# An antibody Fv against a DUF814 domain-containing protein

Target, a DUF814 domain-containing protein from Bacteroidota: MKQPNNTRKEKEVFPFKKFIFKEYEIWVGKNAQNNDLLTQKFAHKNDLWLHAKGVSGSHTIIKHKSGKEFTNEIITVAAQIAAYYSKHKGNALAPVSYVLKKYVRKPKGATAGSVVLEREEVLLVQPKLP

Starting Fv, numbered sequentially along each chain: VH: EVKLEESGGGLVQPGGSMKLSCAASGFDFTYSIMDWVRQSPEKGLEWVAEIVIAGGGTAIHYAESVKGRFTVSRDDSKSSVYLQMNSLRAEDTGIYYCSGLFLVYWGQGTLVTVSA VL: QVVLTQSPGIMSASPGEKVTITCSASSSIRHIYWFQQKPGTSPKLWIYSTSNLVSGVPARFRGSGSGTSYSLTISRMEAEDAATYYCQQYYNYPTTFGGGTKLEIK

This is the structural model for those sequences.
Amino acid sequence: MKQPNNTRKEKEVFPFKKFIFKEYEIWVGKNAQNNDLLTQKFAHKNDLWLHAKGVSGSHTIIKHKSGKEFTNEIITVAAQIAAYYSKHKGNALAPVSYVLKKYVRKPKGATAGSVVLEREEVLLVQPKLP
Amino acid sequence: EVKLEESGGGLVQPGGSMKLSCAASGFDFTYSIMDWVRQSPEKGLEWVAEIVIAGGGTAIHYAESVKGRFTVSRDDSKSSVYLQMNSLRAEDTGIYYCSGLFLVYWGQGTLVTVSA
Amino acid sequence: QVVLTQSPGIMSASPGEKVTITCSASSSIRHIYWFQQKPGTSPKLWIYSTSNLVSGVPARFRGSGSGTSYSLTISRMEAEDAATYYCQQYYNYPTTFGGGTKLEIK
Repeated sequence: MKQPNNTRKEKEVFPFKKFIFKEYEIWVGKNAQNNDLLTQKFAHKNDLWLHAKGVSGSHTIIKHKSGKEFTNEIITVAAQIAAYYSKHKGNALAPVSYVLKKYVRKPKGATAGSVVLEREEVLLVQPKLP
Repeated sequence: EVKLEESGGGLVQPGGSMKLSCAASGFDFTYSIMDWVRQSPEKGLEWVAEIVIAGGGTAIHYAESVKGRFTVSRDDSKSSVYLQMNSLRAEDTGIYYCSGLFLVYWGQGTLVTVSA
Repeated sequence: QVVLTQSPGIMSASPGEKVTITCSASSSIRHIYWFQQKPGTSPKLWIYSTSNLVSGVPARFRGSGSGTSYSLTISRMEAEDAATYYCQQYYNYPTTFGGGTKLEIK
């Protein structure tokens, strides 16, 4: 007699920090390995990638929404979050790099969490959470 | 609390060399992003060079006008950044500022005069 | 590289006058940064990310603009506002500054 085939669903734990701002989701890595998971496996080419410039910090992703542009408002909020989860956290102002994910590369042999940007824009923000 | 202090400026002949120093204090991560900016009456403010330490590597960028002649370096044990200037020209004359945290903090500047 | 063109190069304003300084970019950018410099001192970051005043900057200052056209406005000129103002951009390397606008009090 055959039991119903319930392939046991693994309980999926969302592996990143998650913020919702208006209609956008912002995902944040928790450590170097988790940053690689976020950037290399979960981020799509048209997502926006953000990271505090010149210091250690979490990778931050704004998930792309079809038919919507990344506004300066959402970029600012995500940049503030990226600065908050970085060694810039204690600064009054912090520089944050941002670029579409498709311009973020991980070179062969690079350490966990390390990437190279093919281009970037920079924004000064106050480190803070929404 | 954050202090940036430039030194090493002075008078130098065209073709000569000079090394500028910038001592930083007041926060650790200023050594992660340090810039040199110069100012002259003719050109106003002009970015010169940046040195960034991130992730385990060092990234260095130069303005096109100084590539091959200027070298930026840092000594983290002394909280200092340096600008080695070679093959100096009259157009390199100006006040040289050290700047931190991507142009948020500025020193008082040191004057470089390139004149025969 | 992105070229920033400021206008005017020099201007004077009487106390209480509205002042507008413009900064044009050679290609579209997202934000402009403004620095104030008085004689004998280093530049100070004055307005960041187009429209945000640095702490301590008087509320009579305003930054605005988008794309290739940006401005700094003083709603009512004060004697202490006499300075040279520079716009600056972070697009990619090299970062560039405008040529400056010297603002004098009449």

All structures and outcomes here are computed predictions, untested by experiment.

## Trial 1: heavy 29 and light 30

Glutamine goes in place of heavy Phe29, which has no steady contact with the target, and asparagine in place of light Arg30. The arginine hydrogen-bonds to target Asn72, lies against Ile75 and Tyr98, and forms a salt bridge with Glu121.

The pair is expected to help and becomes the running best. Heavy Gln29 reaches target Val55 and Lys87, light Asn30 hydrogen-bonds to target Tyr98 and the Val122 backbone, and heavy Val52 meets target Lys53. The new contacts apparently outweigh the lost salt bridge, though neither substitution can be credited alone.

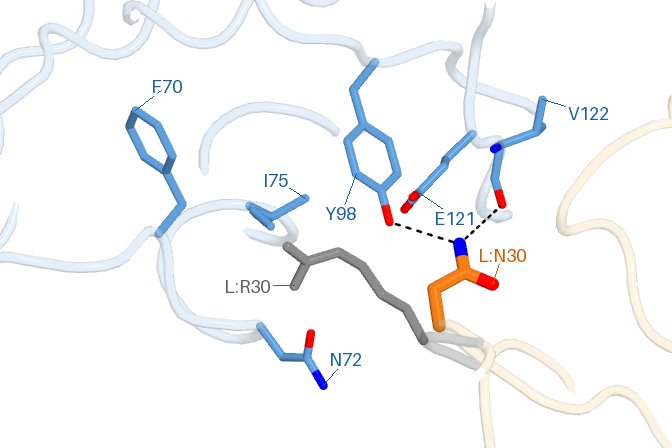
Asparagine (orange) in place of light Arg30 (gray), with target residues including Asn72, Tyr98, Glu121 and Val122 in blue. Dashes in these pictures mark polar contacts in a single prediction; the text goes by what most predictions agree on, which may be fewer bonds.

## Trial 2: heavy 32 and 101

Histidine replaces heavy Ser32, which grazes target Gly54, Val55 and His88. Phenylalanine replaces heavy Leu101, which rests on target Asn91.

Together they are expected to hurt badly. His32 bonds to the target's Gly54 backbone, Phe101 covers its His88, Leu93 and Pro95, and polar contacts appear elsewhere. However, heavy Ile33 loses target Pro95, heavy Val52 loses target Lys53, and light Asn30 loses its bond to target Val122. The added bulk may displace neighbours that already fit.

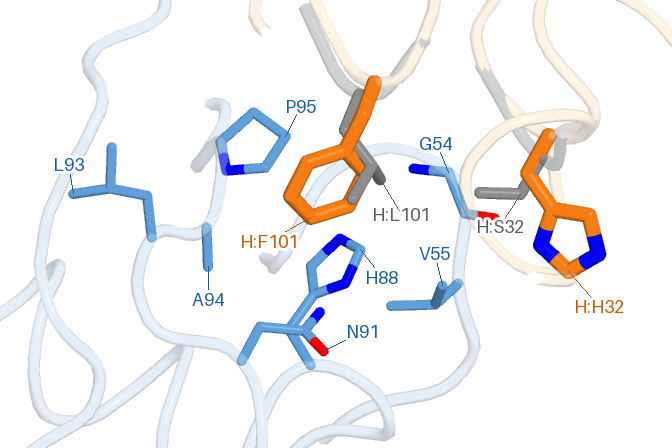
Histidine at heavy 32 and phenylalanine at heavy 101, with target Gly54, His88, Leu93 and Pro95.

## Trial 3: heavy 27 and 33

This trial puts arginine in place of heavy Phe27, which only brushes target Asn91, and glutamine in place of heavy Ile33, which sits against target Lys53, Gly54 and Pro95.

The change is expected to hurt a great deal. Arg27 finds the backbone of target Gly90, but Gln33 keeps only a faint touch on target Lys53. A polar amide is probably a poor substitute for branched hydrocarbon against a proline ring, although the arginine may share the blame.

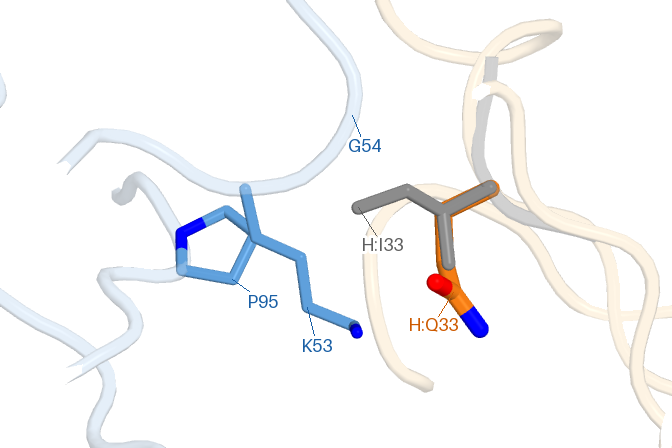
Glutamine in place of heavy Ile33, with target Lys53, Gly54 and Pro95.

## Trial 4: heavy 102 and light 48

Heavy Phe102, lying on target Pro95 and Val122, becomes tyrosine. Light Tyr48, a framework residue against target Leu93 and Leu124, becomes phenylalanine.

These substitutions are expected to hurt. Tyr102 keeps the old contacts and adds target Lys53, while Phe48 trades target Leu124 for Gln126. The cost could come from losing that leucine or from bringing a hydroxyl into largely nonpolar surroundings.

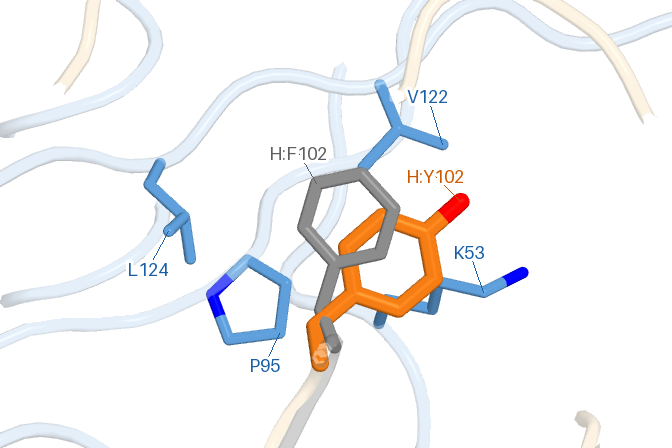
Tyrosine in place of heavy Phe102, with target Lys53, Pro95, Val122 and Leu124.

## Trial 5: light 90 and 91

Phenylalanine takes the place of light Tyr90, which contacts target Val122, and lysine that of light Tyr91, which contacts target Glu121.

This combination is expected to help, and both substitutions are carried forward. Phe90 spans target Glu121 and Val122, and Lys91 lies along Glu121. Heavy Glu50 gains a salt bridge with target Lys53, light Asn30 exchanges its bond to target Val122 for one to Glu121, and heavy Gln29 leaves target Val55. Positive charge plausibly suits this acidic stretch, even though the lysine shows no salt bridge.

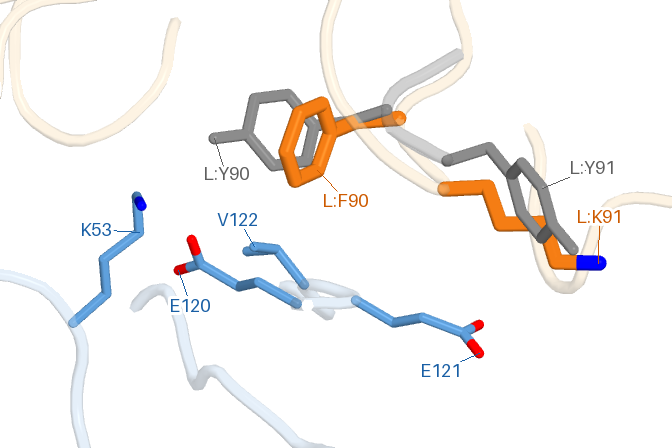
Phenylalanine at light 90 and lysine at light 91, with target Lys53, Glu120, Glu121 and Val122.

## Trial 6: heavy 101 and light 92

Heavy Leu101, now against target Pro95, changes to phenylalanine. Light Asn92, in marginal contact with target Glu120, changes to serine.

Relative to the running best, this is expected to hurt. Phe101 spreads over target His88, Asn91, Leu93, Ala94 and Pro95, Ser92 has no lasting contact, and light Lys91 gains a salt bridge with target Glu121. The contacts do not explain the setback, but together with trial 2 it suggests that a ring fits poorly at heavy 101.

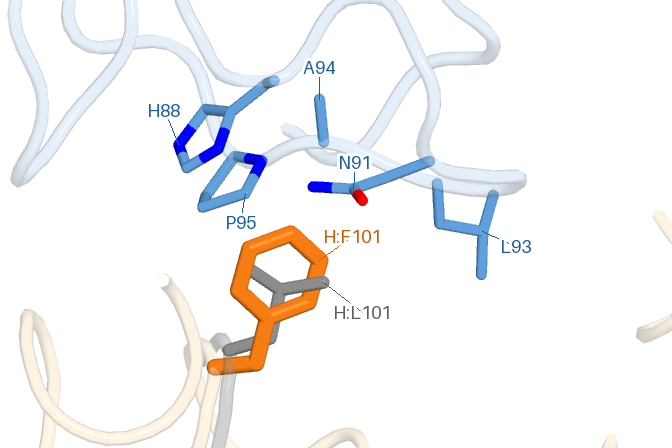
Phenylalanine in place of heavy Leu101, with target His88, Asn91, Leu93, Ala94 and Pro95.

## Trial 7: light 49 and 90

Aspartate replaces light Ser49, which hydrogen-bonds to the backbone of target Leu124. Tyrosine returns in place of light Phe90, which touches target Glu121 and Val122.

Little difference is expected, and the running best stands. Asp49 gives up the bond and leans on target Leu123, while Tyr90 contacts target Glu120 and Val122. Light His31 takes over from light Asn30 in bonding to target Tyr98. Unless the effects cancel, either ring serves at light 90, hinting that the lysine mattered more in trial 5.

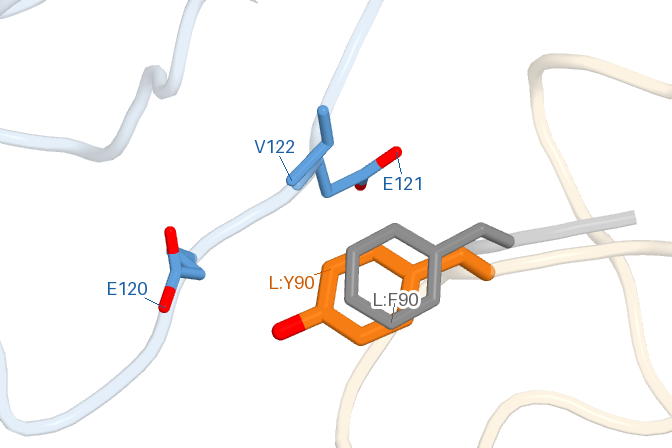
Tyrosine in place of light Phe90, with target Glu120, Glu121 and Val122.

## Trial 8: heavy 27 and 102

Leucine is tried in place of heavy Phe27, at the fringe of target Asn91, with tyrosine in place of heavy Phe102, which now touches target Lys53, Pro95 and Val122.

The substitutions are expected to hurt, although both new residues touch what the old ones did. Tyr102 is shared with trial 4, so its hydroxyl is the likelier culprit: it may shed water without finding a hydrogen-bond partner.

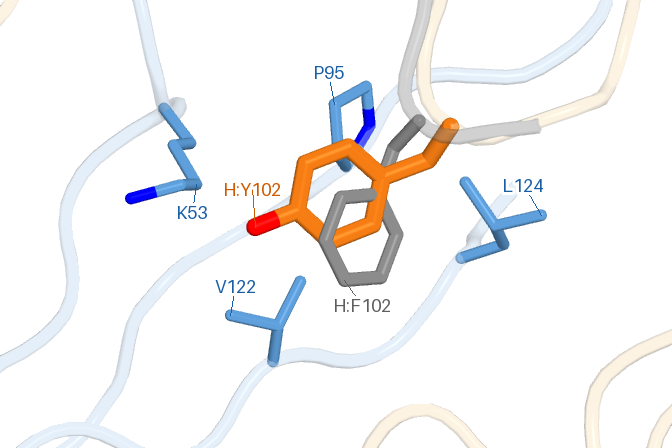
Tyrosine in place of heavy Phe102, beside target Lys53, Pro95, Val122 and Leu124.

## Trial 9: heavy 56 and light 91

Heavy Gly56, just within reach of target Ser114, becomes tyrosine. Light Lys91, alongside target Glu121, becomes aspartate.

This pairing is expected to hurt. Tyr56 reaches target Pro107, Ala110 and Val116, but Asp91 sets a negative charge beside target Glu121, and the salt bridge from heavy Glu50 to target Lys53 disappears. Repulsion is a reasonable explanation, leaving the tyrosine's own effect unknown.

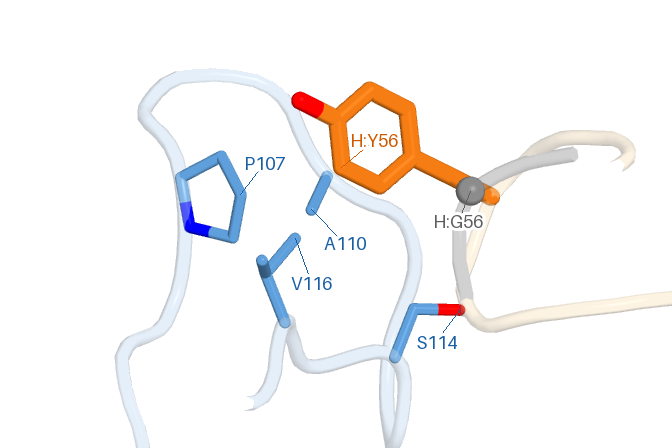
Tyrosine in place of heavy Gly56, with target Pro107, Ala110, Ser114 and Val116.

## Trial 10: heavy 32 and 101

Aspartate stands in for heavy Ser32, which now hydrogen-bonds to the backbone of target Gly54. Glutamine stands in for heavy Leu101, on target Pro95.

The two are expected to hurt. Gln101 keeps the proline contact and bonds to target His88 and the Leu93 backbone, whereas Asp32 loses the serine's bond and only skims the target. A small hydroxyl may suit this close approach to backbone better than a carboxylate, which is costly to strip of water.

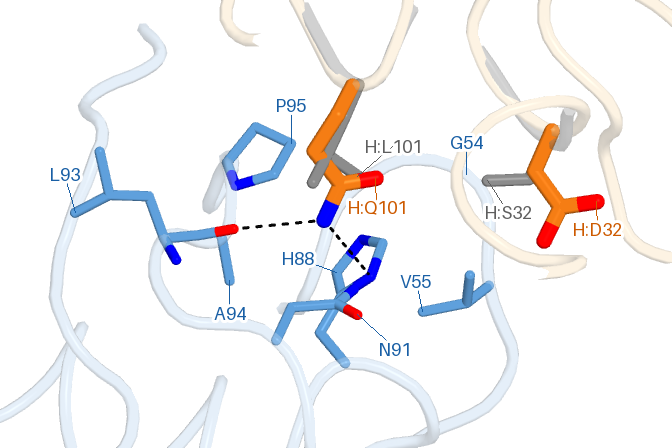
Aspartate at heavy 32 and glutamine at heavy 101, with target Gly54, His88, Leu93 and Pro95.

## Trial 11: heavy 29 and 33

Phenylalanine returns in place of heavy Gln29, which bonds to the backbone of target Lys87. Alanine replaces heavy Ile33, which covers target Lys53, Gly54 and Pro95.

Here the substitutions are expected to hurt severely. The Fv can no longer be placed reliably on the target, so new contacts cannot be read. Since the starting design accommodates Phe29, the isoleucine's removal is the stronger suspect, in line with trial 3.

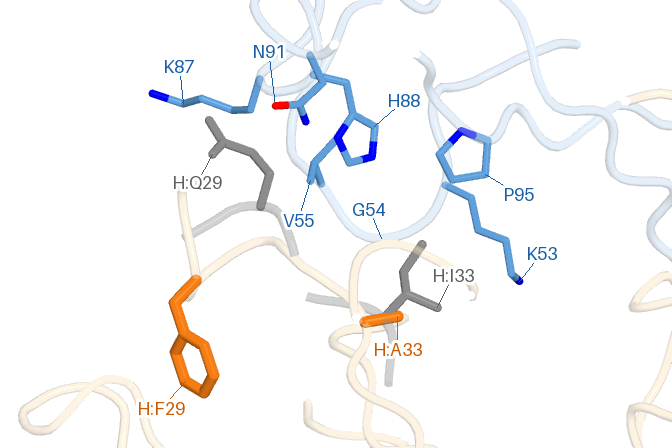
Phenylalanine at heavy 29 and alanine at heavy 33, with target Lys53, Gly54, Lys87 and Pro95.

## Trial 12: heavy 101 and 102

Asparagine replaces heavy Leu101, on target Pro95, and valine replaces heavy Phe102, on target Lys53, Pro95 and Val122.

The expected effect is roughly neutral, and neither is kept. Asn101 retains the proline and bonds to the target's Leu93 backbone, while Val102 keeps target Lys53 and Pro95 but loses Val122. Heavy 101 seems to tolerate a polar residue of about leucine's size, and heavy 102 may not need a ring.

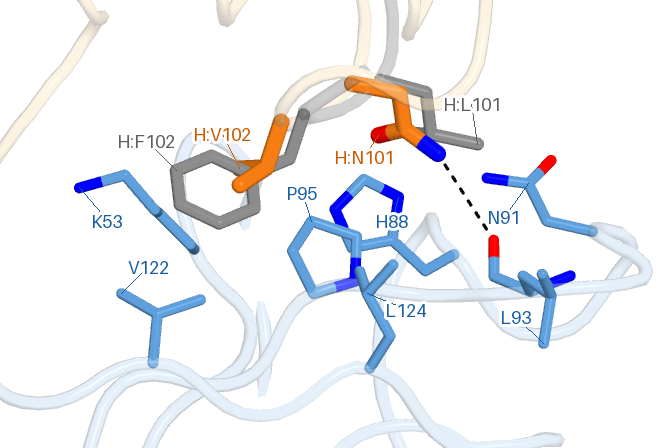
Asparagine at heavy 101 and valine at heavy 102, with target Lys53, Leu93, Pro95 and Val122.

## Trial 13: heavy 55 and 102

Leucine goes in place of heavy Gly55, which lightly touches target Ser114 and Val115. Tyrosine goes in place of heavy Phe102, against target Lys53, Pro95 and Val122.

The result is expected to hurt. Leu55 contacts target Trp49, His51 and Val115, and its loop makes backbone hydrogen bonds to target Ser114 and Val115. Tyr102 loses target Lys53, and heavy Gln29 loses its bond to target Lys87. Tyr102 has now accompanied a decline with three different partners, which points to it without clearing the leucine.

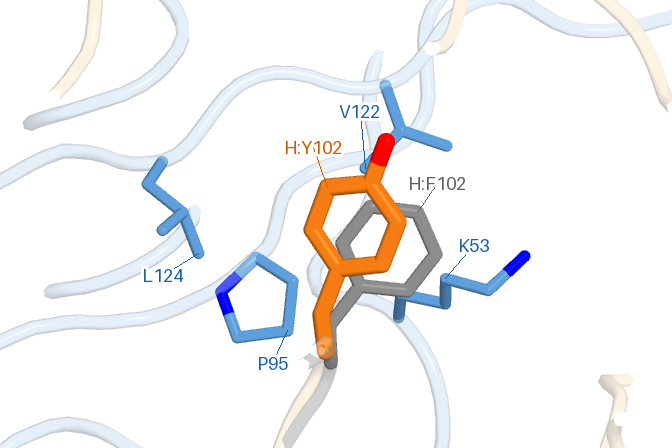
Tyrosine in place of heavy Phe102, near target Lys53, Pro95, Val122 and Leu124.

## Trial 14: heavy 27 and 102

Heavy Phe27, glancing off target Asn91, becomes glutamine, and heavy Phe102, on target Lys53, Pro95 and Val122, becomes valine.

This is expected neither to help nor to hurt appreciably, so the running best is retained. Gln27 hydrogen-bonds to target Asn91, and Val102 preserves the phenylalanine's contacts. As in trial 12, nonpolar character appears to matter more than size at heavy 102.

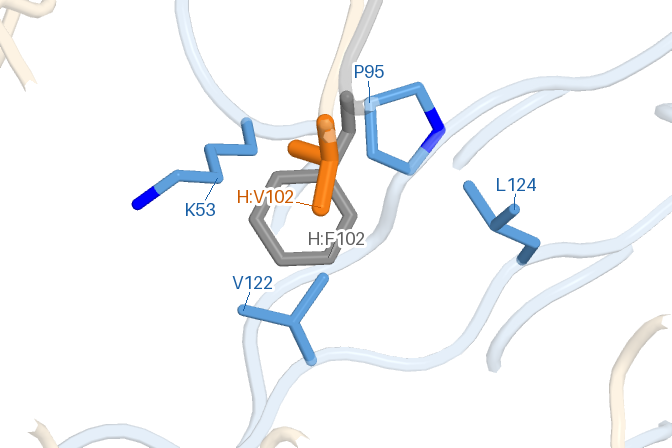
Valine in place of heavy Phe102, with target Lys53, Pro95, Val122 and Leu124.

## Trial 15: heavy 32 and light 93

Valine replaces heavy Ser32, hydrogen-bonded to the backbone of target Gly54. Phenylalanine replaces light Tyr93, hydrogen-bonded to target Lys53.

Removing these hydroxyls is expected to hurt greatly. Val32 rests on target Gly54 and Val55 without bonding, and Phe93 makes no steady contact. The heavy chain also loses its Glu50 salt bridge to target Lys53 and its Gln29 bond to target Lys87. The polar network around Lys53 seems to unravel, though the share of each substitution is unknown.

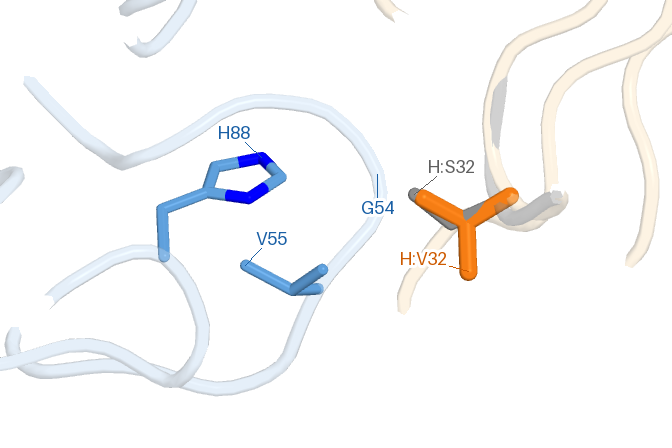
Valine in place of heavy Ser32, with target Gly54, Val55 and His88.

## Trial 16: heavy 56 and light 31

Aspartate takes the place of heavy Gly56, at the edge of target Ser114, and phenylalanine that of light His31, which contacts target Asn72 and Leu123.

The pair is expected to help and becomes the running best. Asp56 hydrogen-bonds to target Ser114 and to the side chain and backbone of Thr111. Phe31 keeps the histidine's contacts and adds target Ile75 and Tyr98. A carboxylate suits a loop rich in hydrogen-bond donors, and a nonpolar ring suits a hydrophobic patch, so either or both could account for the gain.

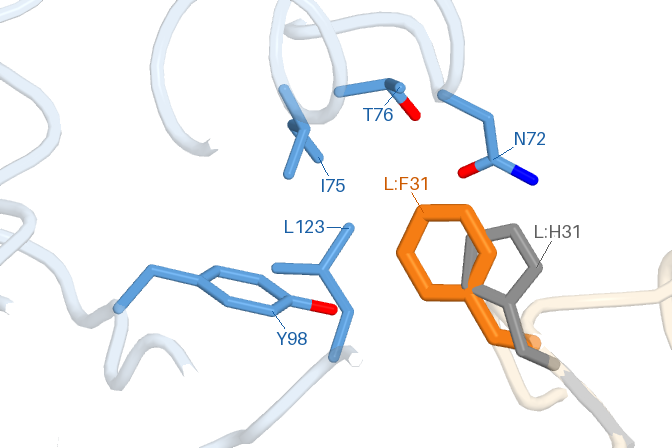
Phenylalanine in place of light His31, with target Asn72, Ile75, Tyr98 and Leu123.

## The final design

The best design overall combines trials 1, 5 and 16: heavy Gln29 and Asp56 with light Asn30, Phe31, Phe90 and Lys91. It is predicted to be far better than the start, with a confidently modelled interface.

Final Fv: VH: EVKLEESGGGLVQPGGSMKLSCAASGFDQTYSIMDWVRQSPEKGLEWVAEIVIAGDGTAIHYAESVKGRFTVSRDDSKSSVYLQMNSLRAEDTGIYYCSGLFLVYWGQGTLVTVSA VL: QVVLTQSPGIMSASPGEKVTITCSASSSINFIYWFQQKPGTSPKLWIYSTSNLVSGVPARFRGSGSGTSYSLTISRMEAEDAATYYCQQFKNYPTTFGGGTKLEIK

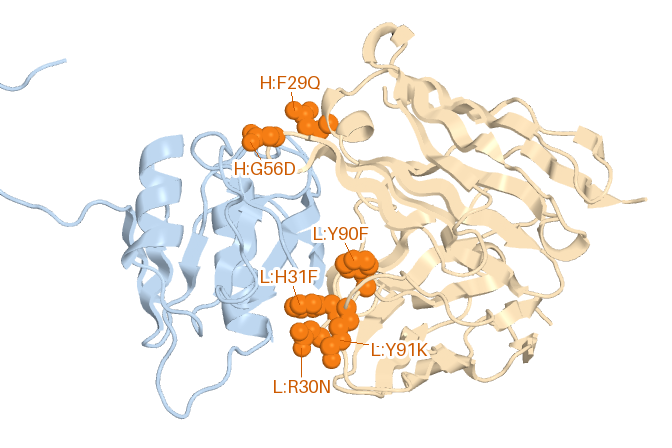
The whole final complex, with the target pale blue, the Fv pale orange and the side chains that differ from the start as orange spheres.

## What this target wants from a binder

The predictions favor nonpolar cover for target Pro95, Val122 and Leu124. That means isoleucine at heavy 33, leucine or the similarly sized asparagine at heavy 101, phenylalanine or valine at heavy 102, and an aromatic ring at light 90. Heavy Val104, light Tyr33 and light Tyr48 surround target Leu124, although only Tyr48 was varied. Light Phe31 extends the cover to target Ile75, Tyr98 and Leu123.

Around this surface they favor well-placed polar groups. Heavy Glu50 and light Tyr93 hold target Lys53, heavy Ser32 suits the approach to target Gly54, and heavy Gln29 meets the target's Lys87 backbone. Heavy Asp56 engages target Thr111 and Ser114, while light Asn30 and Lys91 face target Glu121.

They disfavor a small or polar residue at heavy 33, the tested replacements for heavy Ser32, phenylalanine at heavy 101, tyrosine at heavy 102, an acid at light 91 and loss of the light Tyr93 hydroxyl. Every substitution came in a pair, so these preferences are inferences, firmest where a pattern recurs with different partners.